Researcher: The target is small nuclear ribonucleoprotein E, a eukaryotic Sm protein of the spliceosome. Its sequence is: MSSKVQKIMVQPINLIFRYLQNKSRVQIWLFDKTDLRIEGQIIGFDEFMNLVLESAEEVDVKNNTRVKVGRLLLKGDNITLIQGVEQ

The starting binder, a 118-residue nanobody, is: QVQLVESGGGLVQPGGSLRLSCVASGFTSDNYVVNWFRQAPGKEREFVAGVLSSSGFTYYADSVKGRFTVSRDDAKNTVYLQMNSLKPEDTGVYYCKRIEIGTPLELWGQGTQVTVSS

Backbone model:
Amino acid sequence: MSSKVQKIMVQPINLIFRYLQNKSRVQIWLFDKTDLRIEGQIIGFDEFMNLVLESAEEVDVKNNTRVKVGRLLLKGDNITLIQGVEQ
Amino acid sequence: QVQLVESGGGLVQPGGSLRLSCVASGFTSDNYVVNWFRQAPGKEREFVAGVLSSSGFTYYADSVKGRFTVSRDDAKNTVYLQMNSLKPEDTGVYYCKRIEIGTPLELWGQGTQVTVSS
């Protein structure tokens, strides 16, 4: 059971930049809210994995619902995993 | 009330340098992203470089890395794009886009032409 935390890694900065450059929409897993994910387009970032997301949505994985939240800054220390989403 | 104005474009020979300015006025937040884009005739607008204001972290497209540098003068609300070792491939209209964090406010500049030609 402990391996779950060790396998959830912050994505390399080069991959984050690639998402920004390609205008890819990503889904972001939060380490303190396992039923909630943030989905959006990365439009800015820094070396601490702080991300500025555009057209973001909160995704409630448990209830399969979405709430539009617009533009936000997501602090890197809350990020467990970043995945590209298929459009 | 808000304005974002690019300047500094021009005609330059290959190997030359230009510094573009992106001057913001009327914005009330110092928490923003500025990304530079360029568009050659008949091509899609492409990302060039950017900065996140809170950290000052800059990031660059592979095609310009090592040649272009983003910097800021916060007292003048200006973001610069220093372009060195210019190539004909760098020709295009350069735009800055400023995106405020915490509000829906975002704005494109009108663009400044950069032409690299002998």
């Amino acid at each position: 059971m402990s391996s779950k935390v060790q396998k959830i890694m912050v994505q390399p900065i080069n991959l984050i930049f690639r998402y920004l450059q390609n205008k890819s929409r990503v889904q972001i897993w939060l380490f303190d809210k396992t039923d909630l994910r943030i989905e959006g387009q990365i439009i800015g970032f820094d070396e601490f994995m702080n991300l500025v997301l555009e057209s973001a949505e909160e995704v409630d994985v448990k209830n399969n619902t979405r709430v539009k939240v617009g533009r936000l800054l997501l602090k890197g220390d809350n990020i467990t995993l970043i995945q590209g989403v298929e459009q | 009330q808000v304005q974002l104005v690019e300047s500094g474009g021009g005609l330059v020979q290959p190997g030359g340098s230009l510094r573009l300015s992106c001057v913001a006025s009327g914005f009330t937040s110092d928490n923003y992203v500025v990304n530079w884009f360029r568009q050659a005739p008949g091509k899609e607008r492409e990302f060039v470089a950017g900065v996140l204001s809170s950290s000052g972290f800059t990031y660059y497209a592979d095609s310009v890395k090592g040649r272009f540098t983003v910097s800021r003068d916060d007292a003048k609300n200006t973001v610069y794009l220093q372009m060195n070792s210019l190539k004909p491939e760098d020709t295009g209209v350069y735009y800055c886009k400023r995106i405020e964090i915490g509000t829906p406010l975002e704005l494109w500049g009108q663009g400044t032409q950069v032409t690299v030609s002998s």

Where does it sit on the target?

Modeller: All structures and binding effects here are computed, and none is measured. The site includes the target's helical F17 and L20, its strand residues I43 to D46, V52 and L73, and its loop residue R71. The binder's CDR1 meets the strands, CDR2 spans strand and helix, and CDR3 runs along target R71. Numbering is sequential along each chain, with no antibody scheme. Each variant is built on the best design so far, the template, and compared with it.

Researcher: Can you tell me whether V33L with L105F improves or worsens predicted binding?

Modeller: It worsens it greatly. In the template, binder V33 rests against target G44 and V52, and the backbone of binder L105 hydrogen-bonds to target R71. The variant cannot be placed reliably. Either larger side chain might crowd the interface.

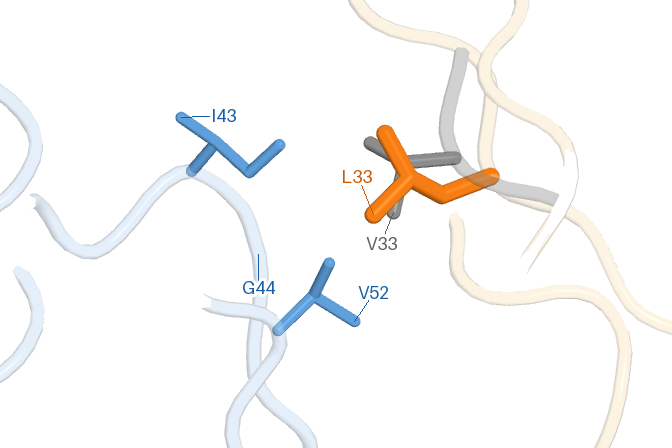
V33L beside target I43, G44 and V52, with the old side chain gray, the new one orange and target residues blue. Throughout, dashed lines are the polar contacts of just the one model drawn; the text follows the consensus of the predictions, so the two can differ.

Researcher: Is the Y59W, L105G variant a stronger or weaker binder than the template?

Modeller: Much weaker, as predicted. Binder Y59 normally covers a hydrophobic patch formed by target F17, L20 and F45, but this variant has no dependable pose. Tryptophan may be too bulky there, or glycine may loosen CDR3.

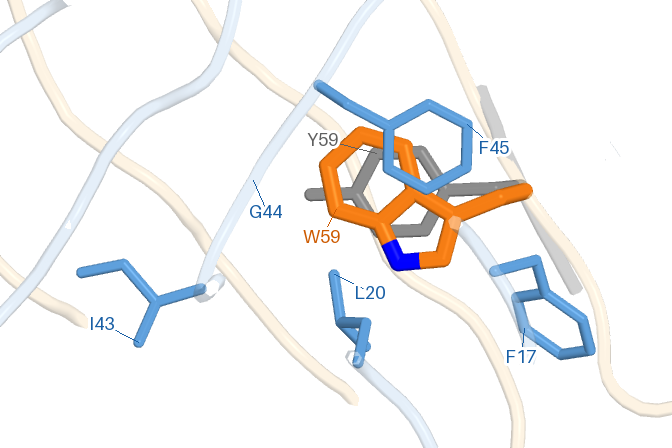
Y59W near target F17, L20 and F45.

Researcher: Does the S55N, L105Y variant bind less well than the template?

Modeller: Yes, far less well in the prediction. Binder S55 touches target D46 and hydrogen-bonds to it, a natural role for a small hydroxyl beside a carboxylate. With the variant's placement uncertain, I cannot say which mutation does the damage.

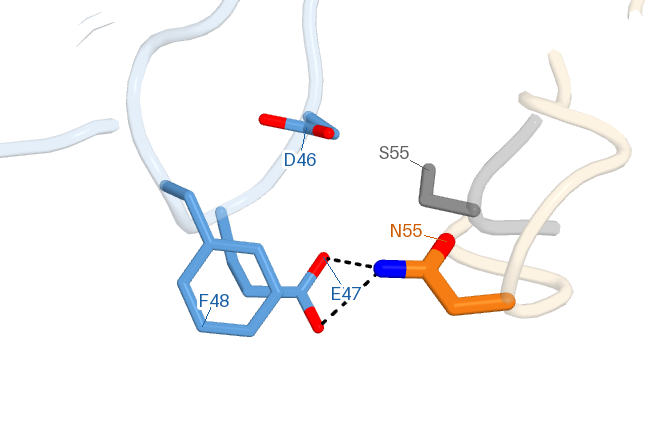
S55N beside target D46, E47 and F48.

Researcher: Should I expect S54I with I99V to leave binding intact, or change it?

Modeller: Expect a large change for the better, making this the template. Binder S54 has no lasting contact, whereas isoleucine reaches target L73. At binder position 99, valine keeps isoleucine's contacts with target I43 and R71. The added hydrophobic contact is a plausible cause, though neither mutation is tested alone.

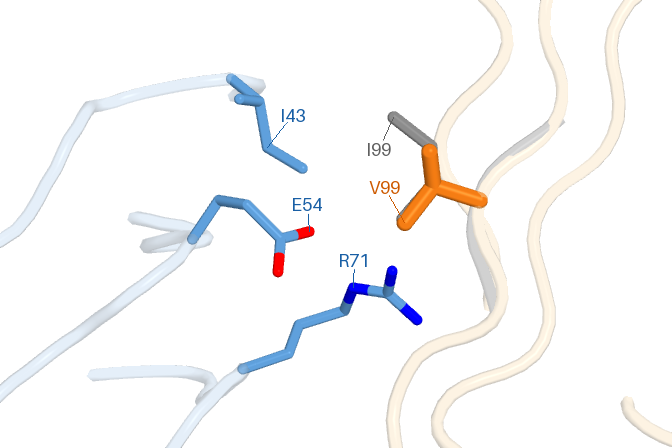
I99V among target I43, E54 and R71.

Researcher: Does N35M with P104W improve or worsen binding?

Modeller: It sharply worsens predicted binding. Binder N35 hydrogen-bonds to the backbone of target I43, while binder P104 only grazes target R71. No trustworthy pose emerges for the variant. Methionine cannot replace that hydrogen bond, and tryptophan adds considerable bulk, so either could be responsible.

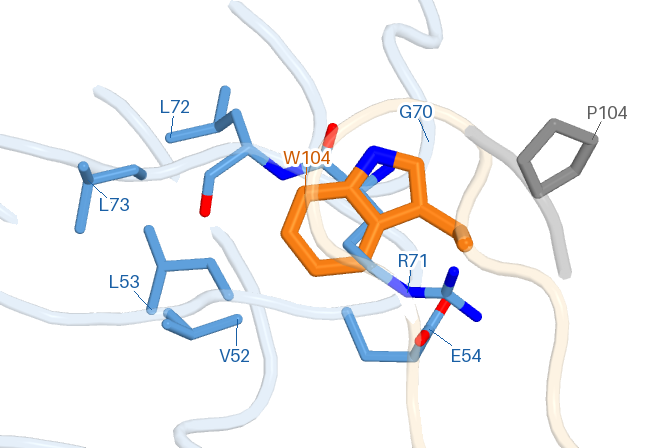
P104W laid onto the template's pose, near target G70, R71 and L73.

Researcher: Is the V99A, T103S variant stronger or weaker than the template?

Modeller: Stronger, by prediction, and it becomes the template. Binder A99 gives up target I43 but still touches R71, and binder S103 keeps the backbone bond to that arginine. Elsewhere, binder Y59 gains target G44, binder I101 gains target L73, and binder G102 bonds backbone to backbone with target R71. Smaller side chains may let the loop settle closer.

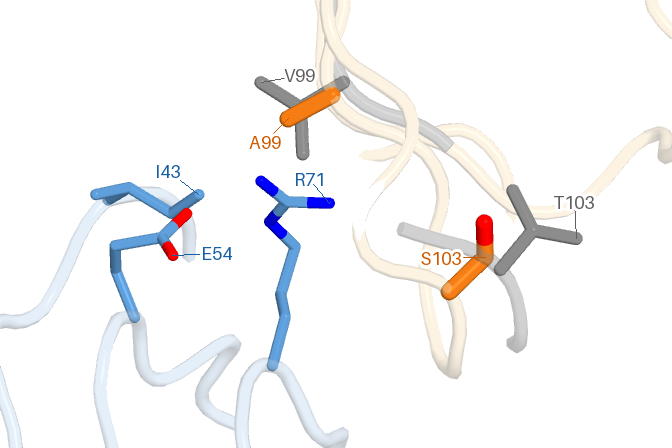
V99A and T103S with target I43, E54 and R71.

Researcher: Does the G102Y, P104Q variant bind less well than the template?

Modeller: No, it is predicted to bind better, and both mutations carry forward. Where proline made only glancing contact, binder Q104 lies against target G70 and R71, hydrogen-bonding to the arginine through both its backbone and its side chain. That may outweigh two losses: binder Y102 drops glycine's backbone bond and merely brushes target L73, and binder I101 leaves that leucine.

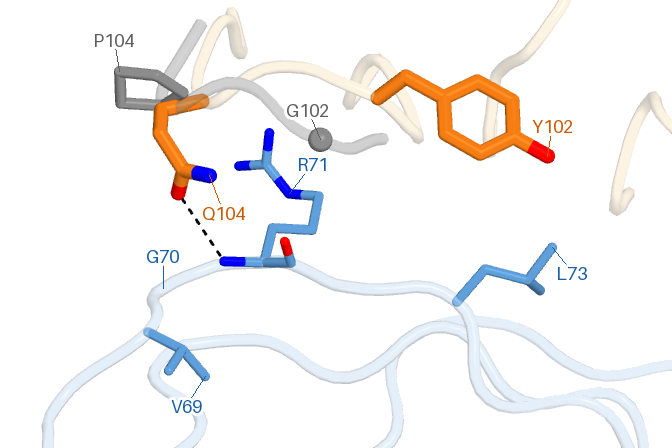
P104Q and G102Y beside target G70, R71 and L73.

Researcher: Should I expect N35I with F57D to preserve binding, or change it?

Modeller: Expect a change much for the worse. Binder F57 lies across target F45, D46 and E47, so aspartate would put a negative charge beside two others. Isoleucine would also remove the side-chain bond to target I43. Both explanations are inferences, since the variant has no reliable placement.

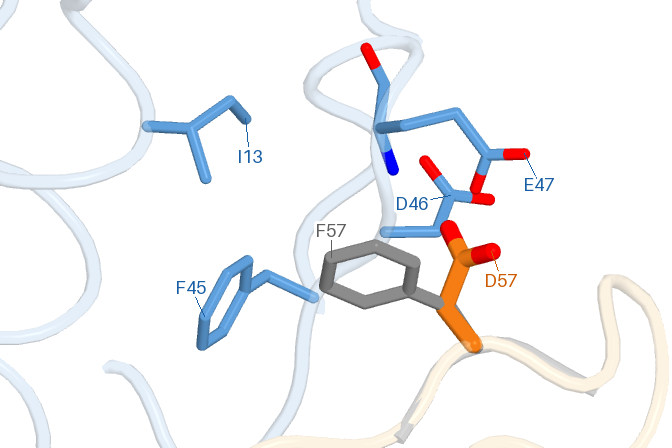
F57D laid onto the template's pose, beside target F45, D46 and E47.

Researcher: Can you tell me whether S103T with Q104D improves or worsens binding?

Modeller: Neither; the prediction looks neutral, so the template stays. Binder T103 retains the backbone bond to target R71. Binder D104 loses glutamine's hydrogen bonds and hardly reaches that arginine, while binder I101 regains target L73. The regained contact, or aspartate's charge near arginine, may offset the loss.

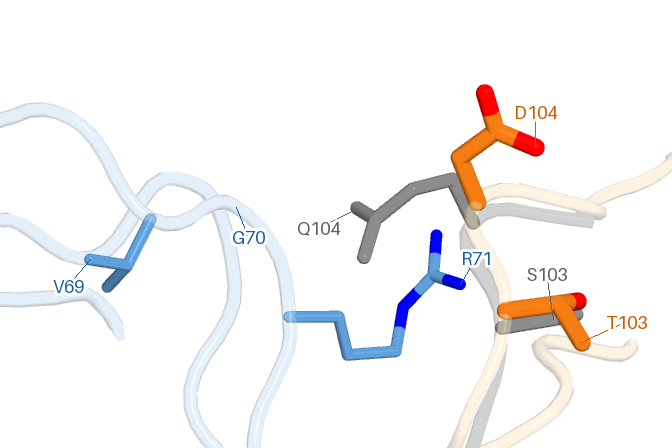
Q104D and S103T near target V69, G70 and R71.

Researcher: Is the Y59D, I101V variant a stronger or weaker binder?

Modeller: Far weaker, as modelled. In the template, binder Y59 covers the target's hydrophobic patch and binder I101 touches target V52. The variant finds no convincing pose. Burying aspartate in that patch is probably costly, and the shorter valine may lose reach.

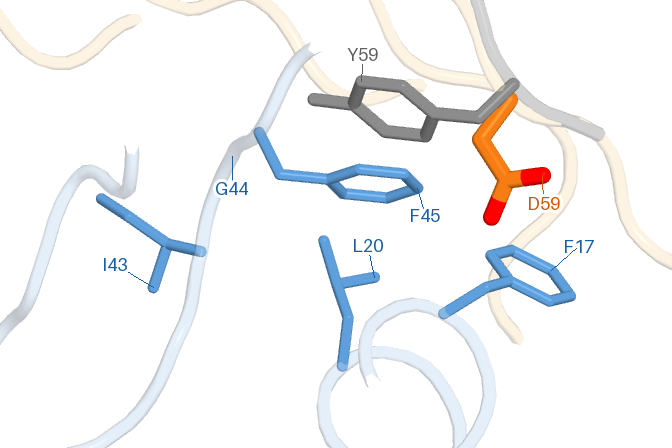
Y59D laid onto the template's pose, near target F17, L20 and F45.

Researcher: Does the F57I, E100I variant bind less well than the template?

Modeller: Yes, predicted binding drops steeply. Binder E100 bonds to target R71 through its backbone, which isoleucine could also do in principle, whereas binder F57 uses its ring against target F45 to E47. Losing that flat surface may matter, but the pose is uncertain and the two effects cannot be separated.

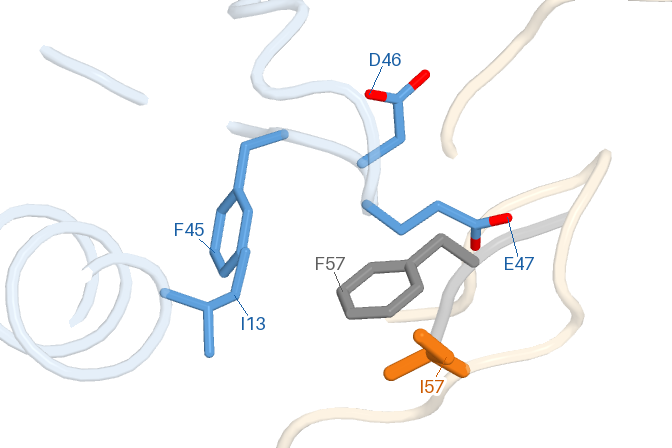
F57I beside target F45, D46 and E47.

Researcher: Should Y59L with S103D leave binding intact, or change it?

Modeller: Change it, with a large predicted loss. Binder L59 still touches target F17 and F45 but misses L20, and binder D103 loses the backbone bond to target R71 with nothing steady in its place. Leucine seems too short to span the patch, although the CDR3 loss may count as much.

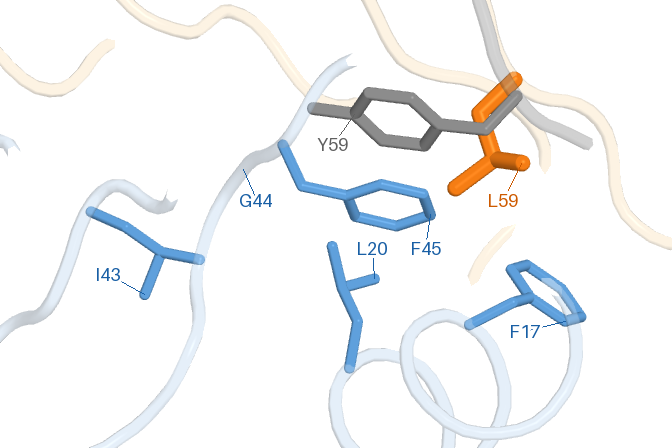
Y59L with target F17, L20 and F45.

Researcher: Does S55G with L105T improve or worsen binding?

Modeller: It worsens it in the prediction. Binder G55 loses serine's hold on target D46, while binder T105 keeps the backbone bond to target R71. Binder I54 also parts from target L73, and binder Q104 from target G70, suggesting that both loops shift.

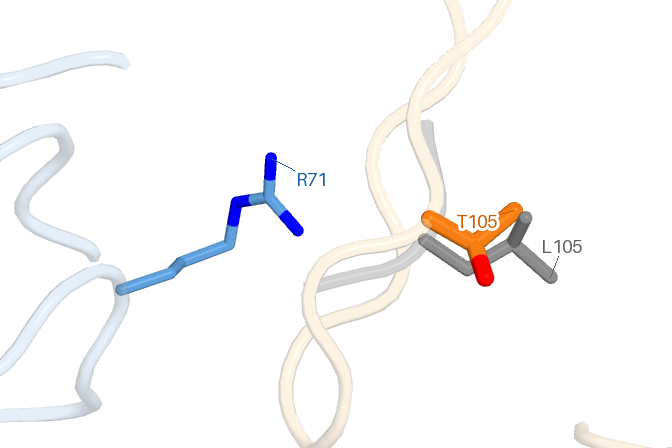
L105T beside target R71.

Researcher: Is the N35G, S55A variant stronger or weaker than the template?

Modeller: It is predicted to be much weaker. The mutations remove the binder side-chain groups that hydrogen-bond to target I43 and D46, and the variant's position becomes unclear. Those bonds may help align the binder along the strand.

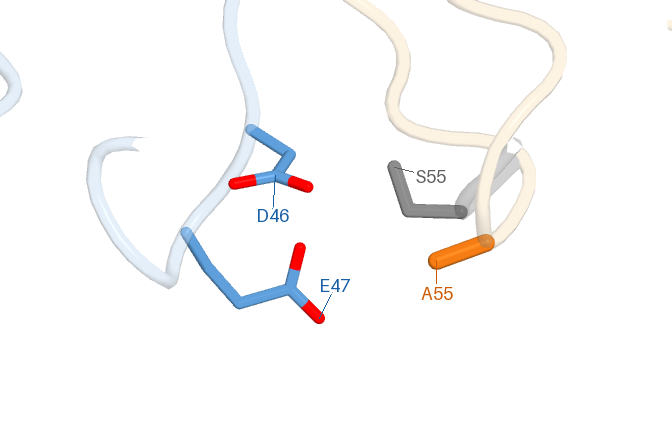
S55A laid onto the template's pose, next to target D46 and E47.

Researcher: Does the L52D, I54Q variant bind less well than the template?

Modeller: Yes, far less well as modelled, and in a different pose. Binder L52 rests on target F45 and D46. Its replacement faces the like charge of target D46, hydrogen-bonds to target N50 and forms a salt bridge with target K75. Binder Q54 loses target L73 and only skims F48, K75 and D77. The new polar contacts apparently cannot repay the lost hydrophobic ones.

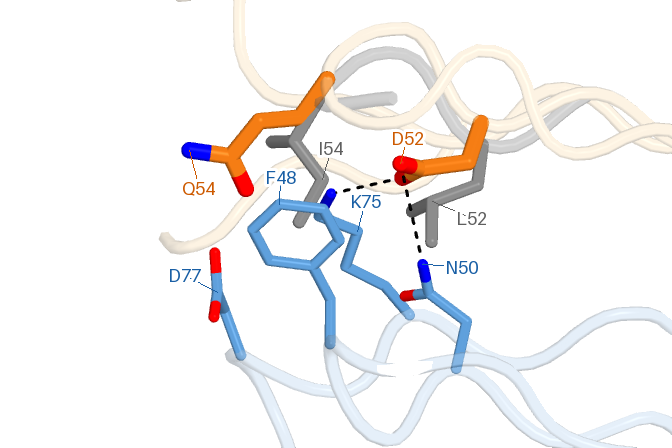
L52D and I54Q, with the template laid onto the variant's pose, near target F48, N50, K75 and D77.

Researcher: Should I expect V33I with L105D to leave binding intact, or change it?

Modeller: Expect a change for the worse. Binder I33 adds target I43 to valine's contacts, and binder D105 keeps the backbone bond to target R71, but binder A99 loses touch with that arginine. These small shifts do not clearly explain the decline.

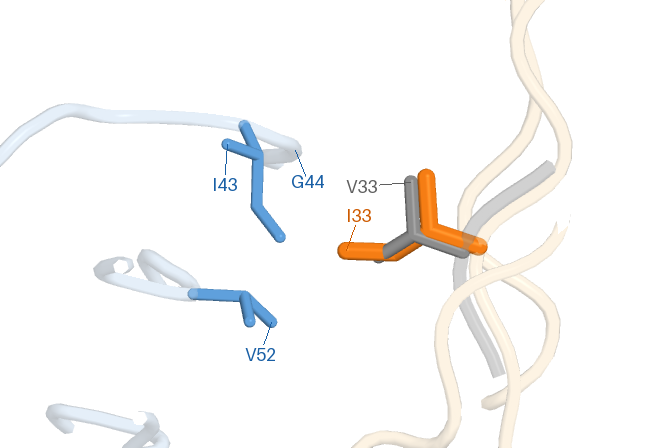
V33I among target I43, G44 and V52.

Researcher: Does E100W with Q104S improve or worsen binding?

Modeller: It worsens computed binding. Binder W100 keeps the backbone bond to target R71, and binder F47 gains target Q21, but binder S104 scarcely reaches the arginine. Losing glutamine's bonds may contribute, yet the neutral variant with Q104D loses them too, so that cannot be the whole explanation.

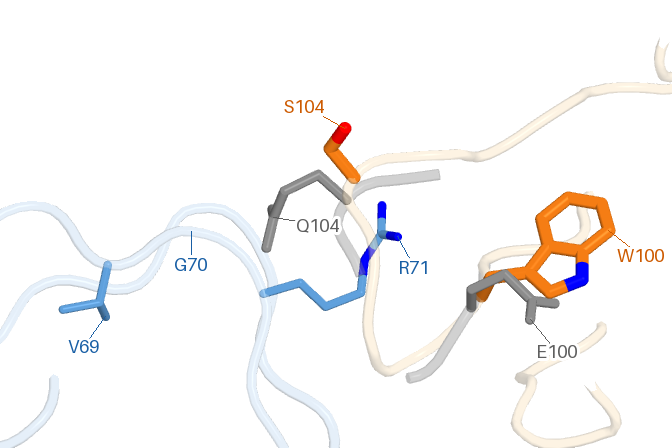
Q104S and E100W near target V69, G70 and R71.

Researcher: Is the L52V, Y59N variant a stronger or weaker binder?

Modeller: Much weaker, according to the prediction. Binder L52 and Y59 both touch target F45 in the template, and the variant has no credible pose. Shortening one and making the other small and polar probably leaves that surface poorly covered.

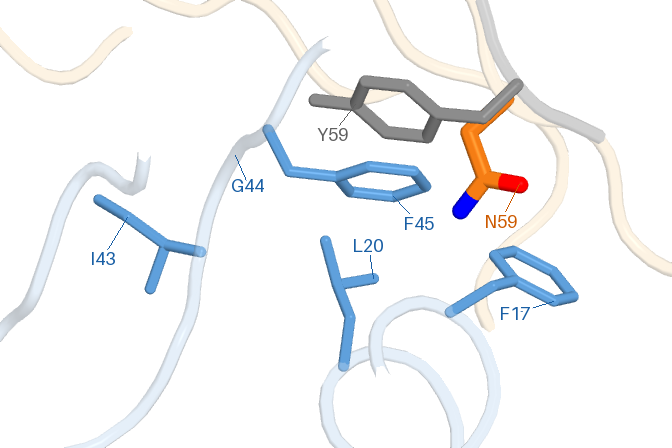
Y59N laid onto the template's pose, near target F17, L20 and F45.

Researcher: Which design is best overall?

Modeller: The one carrying S54I, I99A (by way of valine), G102Y, T103S and P104Q. It is predicted to bind far better than the start, with a confidently modelled interface. Its sequence is: QVQLVESGGGLVQPGGSLRLSCVASGFTSDNYVVNWFRQAPGKEREFVAGVLSISGFTYYADSVKGRFTVSRDDAKNTVYLQMNSLKPEDTGVYYCKRAEIYSQLELWGQGTQVTVSS

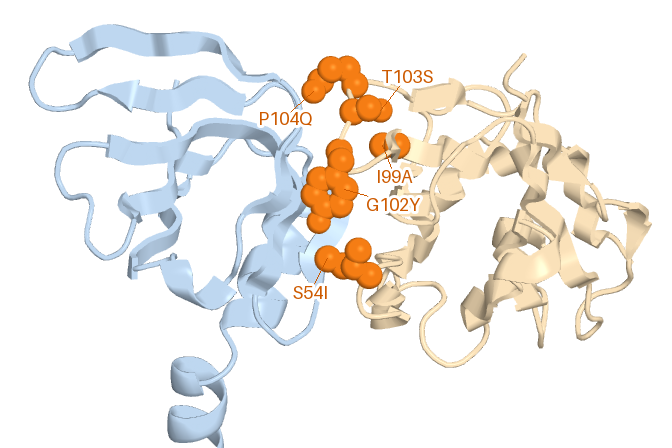
The whole final complex, with the target pale blue, the binder pale orange and side chains that differ from the start as orange spheres.

Researcher: What does this target want from a binder?

Modeller: The predictions favor hydrophobic cover: binder F47 and Y59 over target F17 and L20, binder L52 and F57 over target F45, binder V33 and I101 against target V52, and binder I54 against target L73. They also favor compact hydrogen-bonding side chains, binder N35 for the backbone of target I43 and binder S55 for target D46.

Target R71 is the hub for CDR3, taking backbone bonds from binder positions 100, 103, 104 and 105 and a salt bridge from binder E106. The favored loop has small residues at 99 and 103, glutamine or possibly aspartate at 104, and leucine at 105. Binder D62 adds a salt bridge to target R18.

Because the mutations come in pairs, each preference is tentative. Still, the predictions argue against putting aspartate at binder 52, 57 or 59, replacing the rings at 57 and 59, enlarging 33, or giving up the hydrogen bonds at 35 and 55.